# A helical minibinder against a GNAT family N-acetyltransferase

The target was a GNAT family N-acetyltransferase from Halobacteriales.

Target sequence: MSPGERDYPDGEAESFPEPPVSLEDKEGRPIEIRPYEDGDFDAVVEMYADFDPADRAQGIPPATESRVRDWLENLLDGLNVVAWHDDRAVGHATLVPDEDASELAIFVHQDYQRAGIGSTLIRALLGYGQAEGVEKVWLTVERWNHAAVNLYESVGFETNGTESFEIEMVLRL

Starting binder sequence: SMTVKELVRILEPLRAESRAVLQQLAEAKARHAANPTEATRREVKALEDKLDVIRDLIFEYNQARRAAKKREAQ

A model of the two together, with the target as the first chain:
Amino acid sequence: MSPGERDYPDGEAESFPEPPVSLEDKEGRPIEIRPYEDGDFDAVVEMYADFDPADRAQGIPPATESRVRDWLENLLDGLNVVAWHDDRAVGHATLVPDEDASELAIFVHQDYQRAGIGSTLIRALLGYGQAEGVEKVWLTVERWNHAAVNLYESVGFETNGTESFEIEMVLRL
Amino acid sequence: SMTVKELVRILEPLRAESRAVLQQLAEAKARHAANPTEATRREVKALEDKLDVIRDLIFEYNQARRAAKKREAQ
Repeated sequence: MSPGERDYPDGEAESFPEPPVSLEDKEGRPIEIRPYEDGDFDAVVEMYADFDPADRAQGIPPATESRVRDWLENLLDGLNVVAWHDDRAVGHATLVPDEDASELAIFVHQDYQRAGIGSTLIRALLGYGQAEGVEKVWLTVERWNHAAVNLYESVGFETNGTESFEIEMVLRL
Repeated sequence: SMTVKELVRILEPLRAESRAVLQQLAEAKARHAANPTEATRREVKALEDKLDVIRDLIFEYNQARRAAKKREAQ
């Protein structure tokens, strides 16, 4: 009813685990997922600076390190979790405040994709969001990114709108 | 400042080109994997650079579109 409002489904999401969460990924690597801490900034920038252009969906992360730094600083106002392999950041997920909702973004470095990290990372982020009182979450994803769409559906996101090239999905926590 | 409608008109061809270049890049990566030479590596790099330029433009125009959407909702 409100202008520009999303149509969030009624009901409650499942209960998600709060970080920190540890896993052994499908390639046998020990991964820890925990909330972002002061001091993690440079490691997360290093991860994003090493992204393949093919993984820069919707133009994010930006291509240059200086733009990555500026962009990342804006995400840190929200809730952030980082996946670690030893002292290397290998994934990052964020809930960025947007009026009465939060926008979700999730990124896994190409060398660590398809190993179960993304599923654990998004669940830890949503658990953090639940603990912090986040009630409405939305995201956009490129239509042809079936792996990402399947991941979001697996945690309860539903399609709210389809554009020429993007799907908007929503979740009520 | 530009309207949401004007920014969508700019973004549509950029997104279409991004998808086309992404498909070309996937094909170039397959050729390089099958035949790893300097020539096939340069082909991949050229497409990666092109994709980066297009996606940087998408980033900037989409940020403008989000700002315009907020202005028009007021």

All structures and outcomes described here came from computational prediction, and real binding may differ.

## Around the target's Asp52 and Arg56

The first mutant carried K29R, and predicted binding was improved over the starting design. Lys29, on the binder's first helix, had only grazed Asp52 in a target loop, whereas Arg29 formed a salt bridge with it. The broad guanidinium group of arginine probably reached the carboxylate more readily than the amine of lysine did. Although the binder's Ala16 lost its contact with the target's Phe165, this mutant became the baseline, the design against which the next was compared.

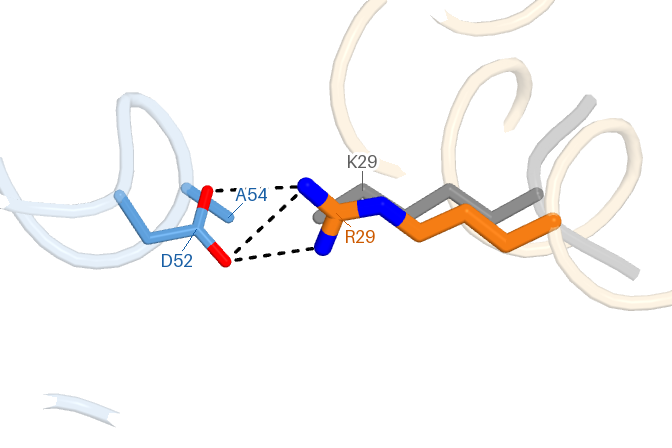
The K29R swap beside the target's Asp52 and Ala54, with the old side chain in gray, the new one in orange and target residues in blue. Throughout, dashed lines are the polar contacts of just the one model drawn; the text counts only contacts that most of the models share.

R55S, on the second helix, was predicted to boost binding greatly. The binder's Arg55 had lain against the target's Arg56 and donated hydrogen bonds to the target backbone at Pro53, Ala54 and Arg56. Ser55 gave up those bonds but still touched Arg56, and the binder's Ile58 gained a contact with the target's Gly59. A plausible reading is that a bulky cation beside another arginine cost more than its hydrogen bonds repaid, and that serine let the helix settle against the loop. Ser55 joined Arg29 in the baseline.

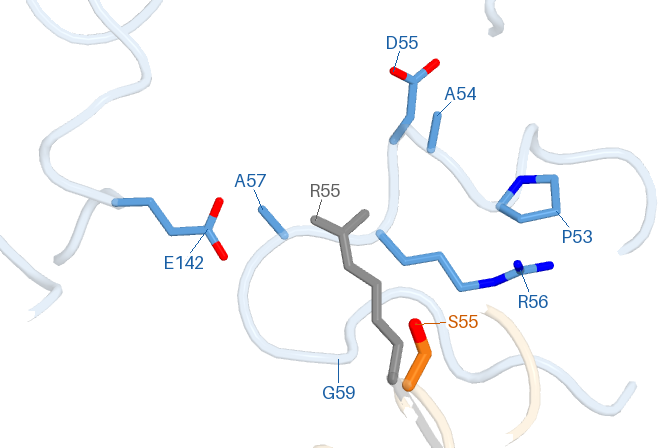
The R55S swap with the target's Pro53 to Ala57, Gly59 and Glu142.

The next mutant combined R29Q, S55R and E60K, and predicted binding was sharply reduced. The binder could not be placed on the target with confidence, so only the old contacts offered clues. Glutamine removed the charge that had paired with the target's Asp52, arginine restored the bulk beside its Arg56, and lysine replaced a glutamate that had formed a salt bridge with its Arg67. The return of the binder's Arg55 was a likely contributor, given the preceding result, but the three effects could not be separated. The baseline stood.

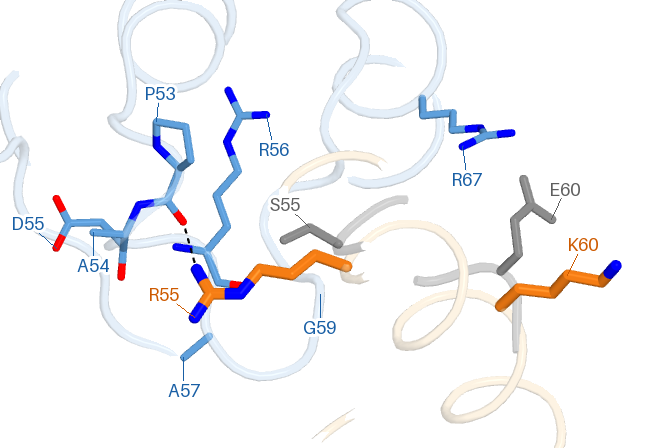
The S55R and E60K swaps with the target's Pro53 to Ala57, Gly59 and Arg67.

## Near the target's Trp144 and Phe165

With R15F, on the first helix, predicted binding was essentially unchanged. Arg15 had rested on the target's Phe165 and formed a salt bridge with Glu166. Phe15 lost that bridge but nestled among the target's Gln58, Glu142, Trp144 and Phe165. Elsewhere, the binder's Leu11 and Arg65 came against Phe165 and its Glu12 against the target's Ser164, while its Glu60 ceased to lie along the target's Arg67. Wider packing may have roughly offset the lost charge pair. The swap was not adopted in this form.

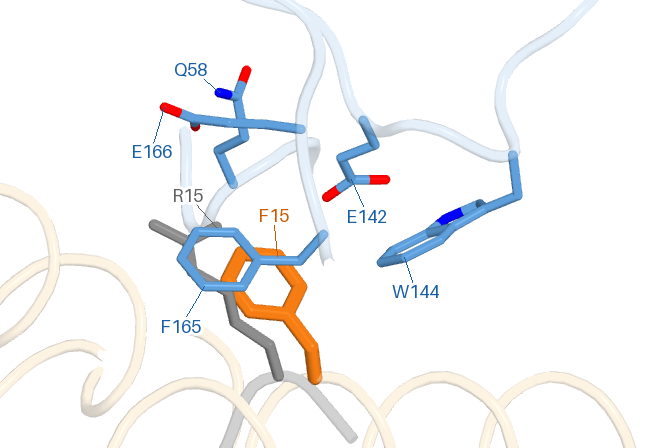
The R15F swap among the target's Gln58, Glu142, Trp144, Phe165 and Glu166.

## Along the binder's second helix

R19E on the first helix, together with D52Y and A73W on the second, was predicted to diminish binding severely. Arg19 had lain against the target's Trp144, which Glu19 hardly reached. Tyr52 stayed in contact with the target's Pro53, Arg56 and Ala63, but could not make the salt bridge that the binder's Asp52 had made with Arg56. Trp73 reached Pro3 and Gly4 near the target's N terminus, where alanine had made no lasting contact.

The binder's Lys69 gained a salt bridge with the target's Glu163, but its Ser55, Ile58 and Glu60 lost their packing against the target's Arg56, Gly59 and Arg67, respectively. An indole face generally suits a cation better than a carboxylate, and tyrosine may have crowded the neighbouring loop, though no single swap could be assigned the loss. None was kept.

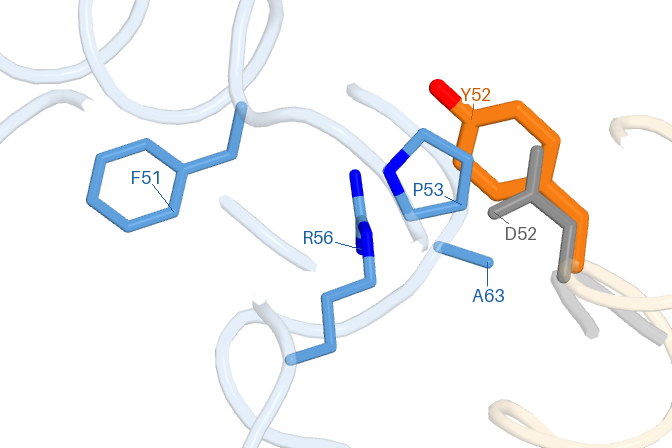
The D52Y swap with the target's Phe51, Pro53, Arg56 and Ala63.

Shortening an acidic side chain with E60D left predicted binding about the same. Glu60 had both lain along the target's Arg67 and formed a salt bridge with it, and Asp60 retained only the bridge. The packing supplied by the extra methylene group apparently mattered little, and Glu60 stayed in the baseline.

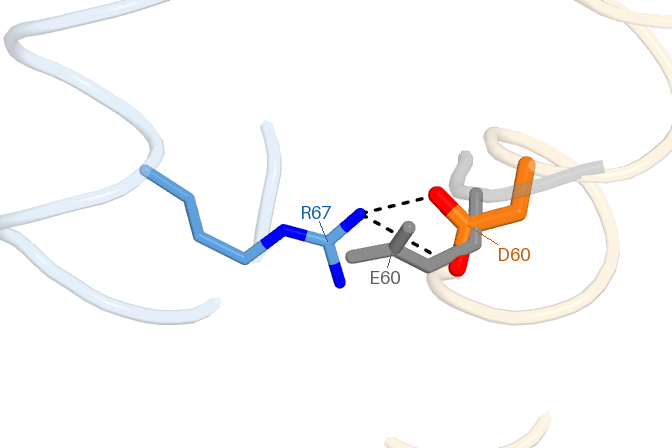
The E60D swap opposite the target's Arg67.

A73L made no appreciable difference to predicted binding. Ala73, near the binder's C terminus, had no stable partner, while Leu73 touched the target's Gly4. A small contact between two chain ends, which are often mobile, probably offered little stabilization. Alanine was retained.

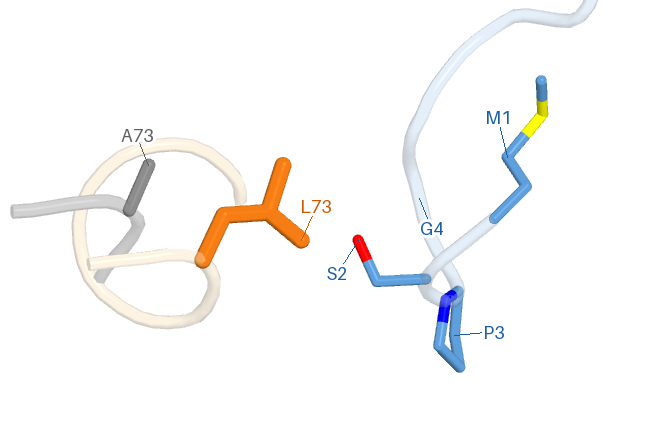
The A73L swap near the target's Met1, Ser2, Pro3 and Gly4.

## The target loops bearing Phe165 and Arg56

A mutant carrying R15F, L22K and R65Y was predicted to boost binding. Phe15 again exchanged the salt bridge to the target's Glu166 for a seat among Gln58, Glu142, Trp144 and Phe165. Further along the first helix, Lys22 preserved the contact that leucine had made with the target's Ala54 and added a hydrogen bond to the backbone of Arg56. Lysine can do both because its hydrocarbon stem ends in a hydrogen bond donor. On the second helix, Tyr65 lay against the target's Phe165, whereas the baseline's Arg65 had lacked a consistent partner.

The binder's Val8 and Leu11 also closed on Phe165 and its Glu12 met the target's Ser164, while its Asp52 lost contact with the target's Pro53. Since R15F alone had been neutral, the gain presumably required L22K, R65Y or both, perhaps in cooperation with Phe15. All three swaps entered the baseline.

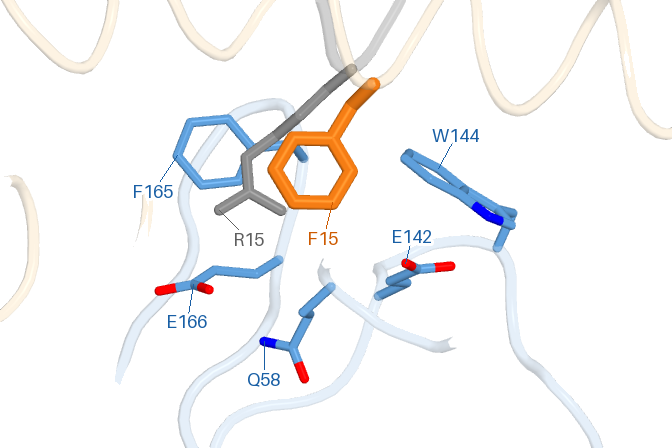
The R15F swap of this triple mutant, with the target's Gln58, Glu142, Trp144, Phe165 and Glu166.

Predicted binding held level with V8T. Val8, early in the first helix, had leaned on the target's Phe165, whereas the similarly shaped but more polar Thr8 only brushed Ser164 and Phe165. A salt bridge appeared between the binder's Lys69 and the target's Glu163. Either this made up for the looser packing or the valine contact had been worth little. The baseline kept Val8.

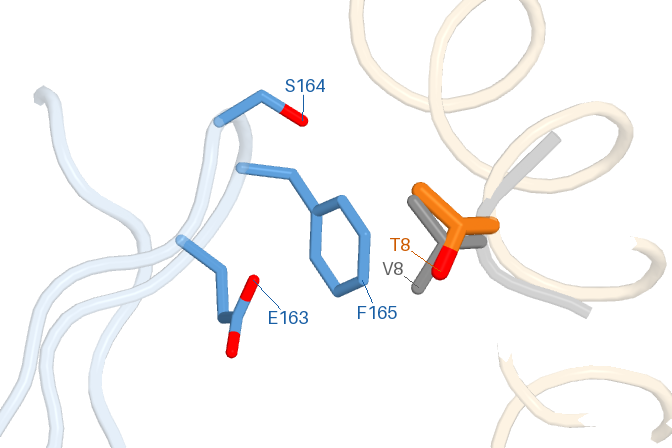
The V8T swap beside the target's Glu163, Ser164 and Phe165.

## Opposite the target's Ala63 and Arg67

After D56E, on the second helix, predicted binding was much as before. The binder's Asp56 had accepted a hydrogen bond from the backbone of the target's Ala63 and formed a salt bridge with Arg67. The longer Glu56 made neither and simply rested against Ala63. Such polar interactions may have brought little net benefit, since a carboxylate must shed water to form them. The swap was not carried forward.

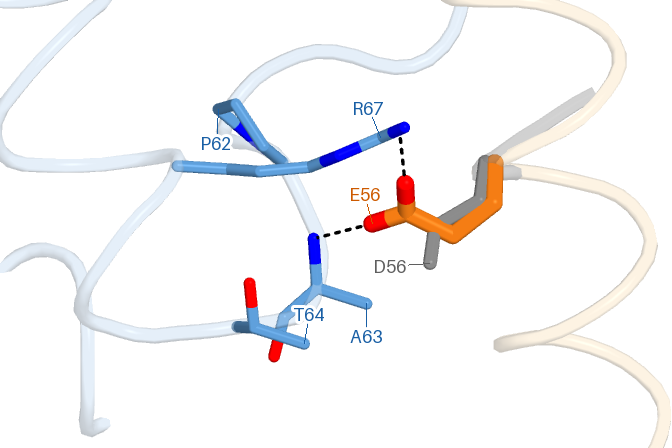
The D56E swap with the target's Pro62, Ala63, Thr64 and Arg67.

D56Q, which put a neutral amide at the same position, left predicted binding practically unchanged. Gln56 preserved the hydrogen bond to the backbone of the target's Ala63 and lay alongside Arg67 without a salt bridge. A negative charge therefore seemed dispensable here, though its removal brought no advantage and Asp56 remained.

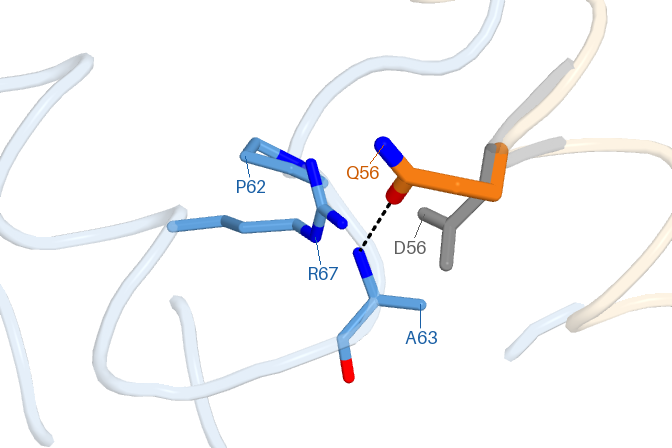
The D56Q swap with the target's Pro62, Ala63 and Arg67.

The charge reversal E60R had little effect on predicted binding. In this baseline Glu60 made only glancing contact with the target's Arg67. Arg60 brought a like charge close to that residue, and the binder's Asp56 lost its hydrogen bond to the target's Ala63. Both changes looked unfavorable, so the contacts did not explain the tolerance. The result hinted that E60K had not been the main problem in the earlier triple mutant, although the side chain and baseline differed. Glu60 was retained.

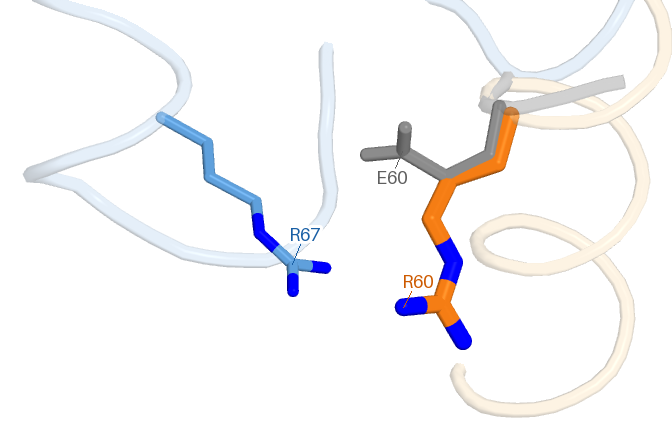
The E60R swap opposite the target's Arg67.

## The edges of the interface and the turn between the helices

V8I was predicted neither to boost nor to diminish binding noticeably. Ile8 sat against the target's Phe165 as valine had, and its extra carbon found no new partner. Together with V8T, this suggested a position that accepted beta-branched side chains with little preference among them. The baseline was unaltered.

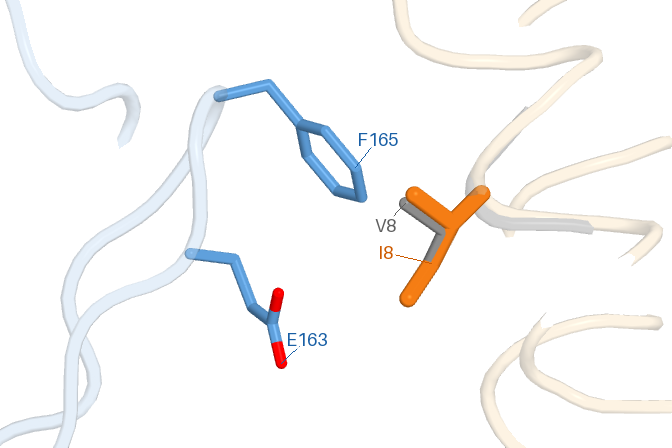
The V8I swap beside the target's Glu163 and Phe165.

For the mutant combining H32K, P36D and T40N, predicted binding stayed about the same. These binder positions lay late in the first helix, in the connecting loop and early in the second helix, respectively. Neither the old nor the new side chains engaged the target persistently, which probably accounted for the indifference. The swaps were set aside.

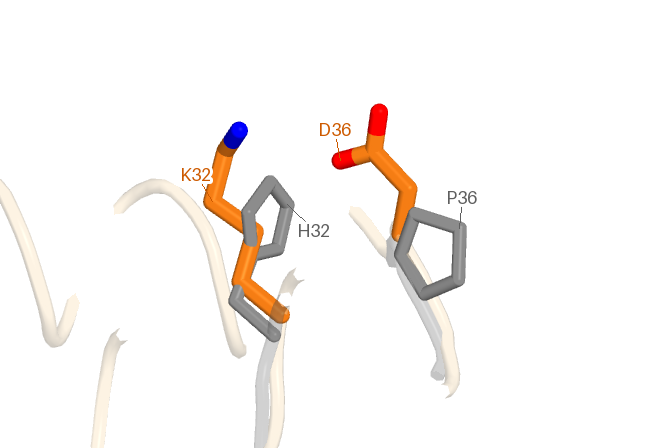
The H32K and P36D swaps, with no target residue near enough to be drawn.

With D56M, predicted binding was again effectively unchanged. Met56 lay against the target's Arg67, giving up both the aspartate's salt bridge to that residue and its hydrogen bond to the Ala63 backbone. That a nonpolar side chain served about as well as the acids and the amide implied that neither polar interaction was essential. The baseline kept Asp56.

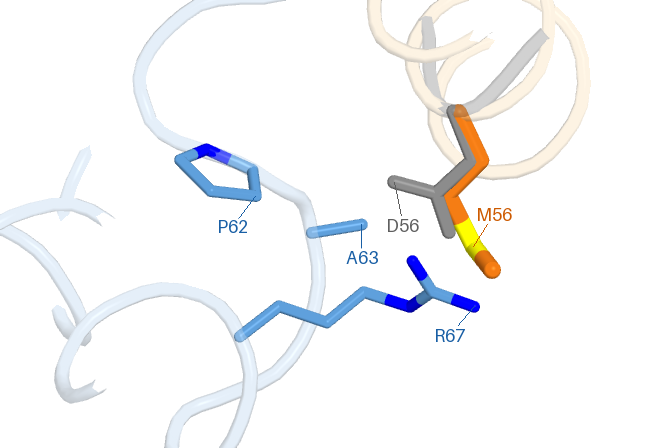
The D56M swap with the target's Pro62, Ala63 and Arg67.

## The interface as a whole

The best design of the series carried R15F, L22K, K29R, R55S and R65Y. Its predicted binding was greatly improved over the starting design, and its interface was modelled with confidence.

Final binder sequence: SMTVKELVRILEPLFAESRAVKQQLAEARARHAANPTEATRREVKALEDKLDVISDLIFEYNQAYRAAKKREAQ

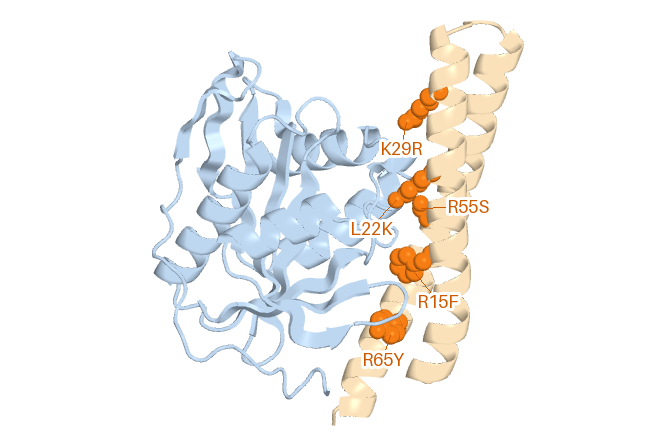
The final complex, with the target in pale blue, the binder in pale orange and the side chains that differ from the start as orange spheres.

The predictions favored a binder that engaged two regions of the target. Along the stretch from the target's Asp52 to Ala63, the clearest preferences were for a small serine at binder position 55, beside the target's Arg56, and an arginine at position 29, paired with the target's Asp52. The binder's Lys22 and Asp52 held the backbone and side chain of Arg56, respectively. Its Leu51, Ile58 and Phe59 supplied nonpolar packing, with Phe59 extending to the target's Trp71, though these were never varied.

Around the target's Trp144 and Phe165, the favored design offered aromatic rings at binder positions 15 and 65, aliphatic side chains at 8 and 11, and Arg19 against the tryptophan. The rings were favored as a set with Lys22, so their separate worth remained uncertain. Salt bridges from the binder's Arg66 and Lys70 to the target's Glu103 and Asp98 were present but untested.

Binder positions 8, 56, 60 and 73 and the turn between the helices tolerated swaps without predicted gain. The predictions argued against arginine at position 55 and, on the weaker evidence of combined swaps, against giving up the binder's Arg29, placing an acid at position 19, or exchanging the carboxylate at position 52 for a bulky ring.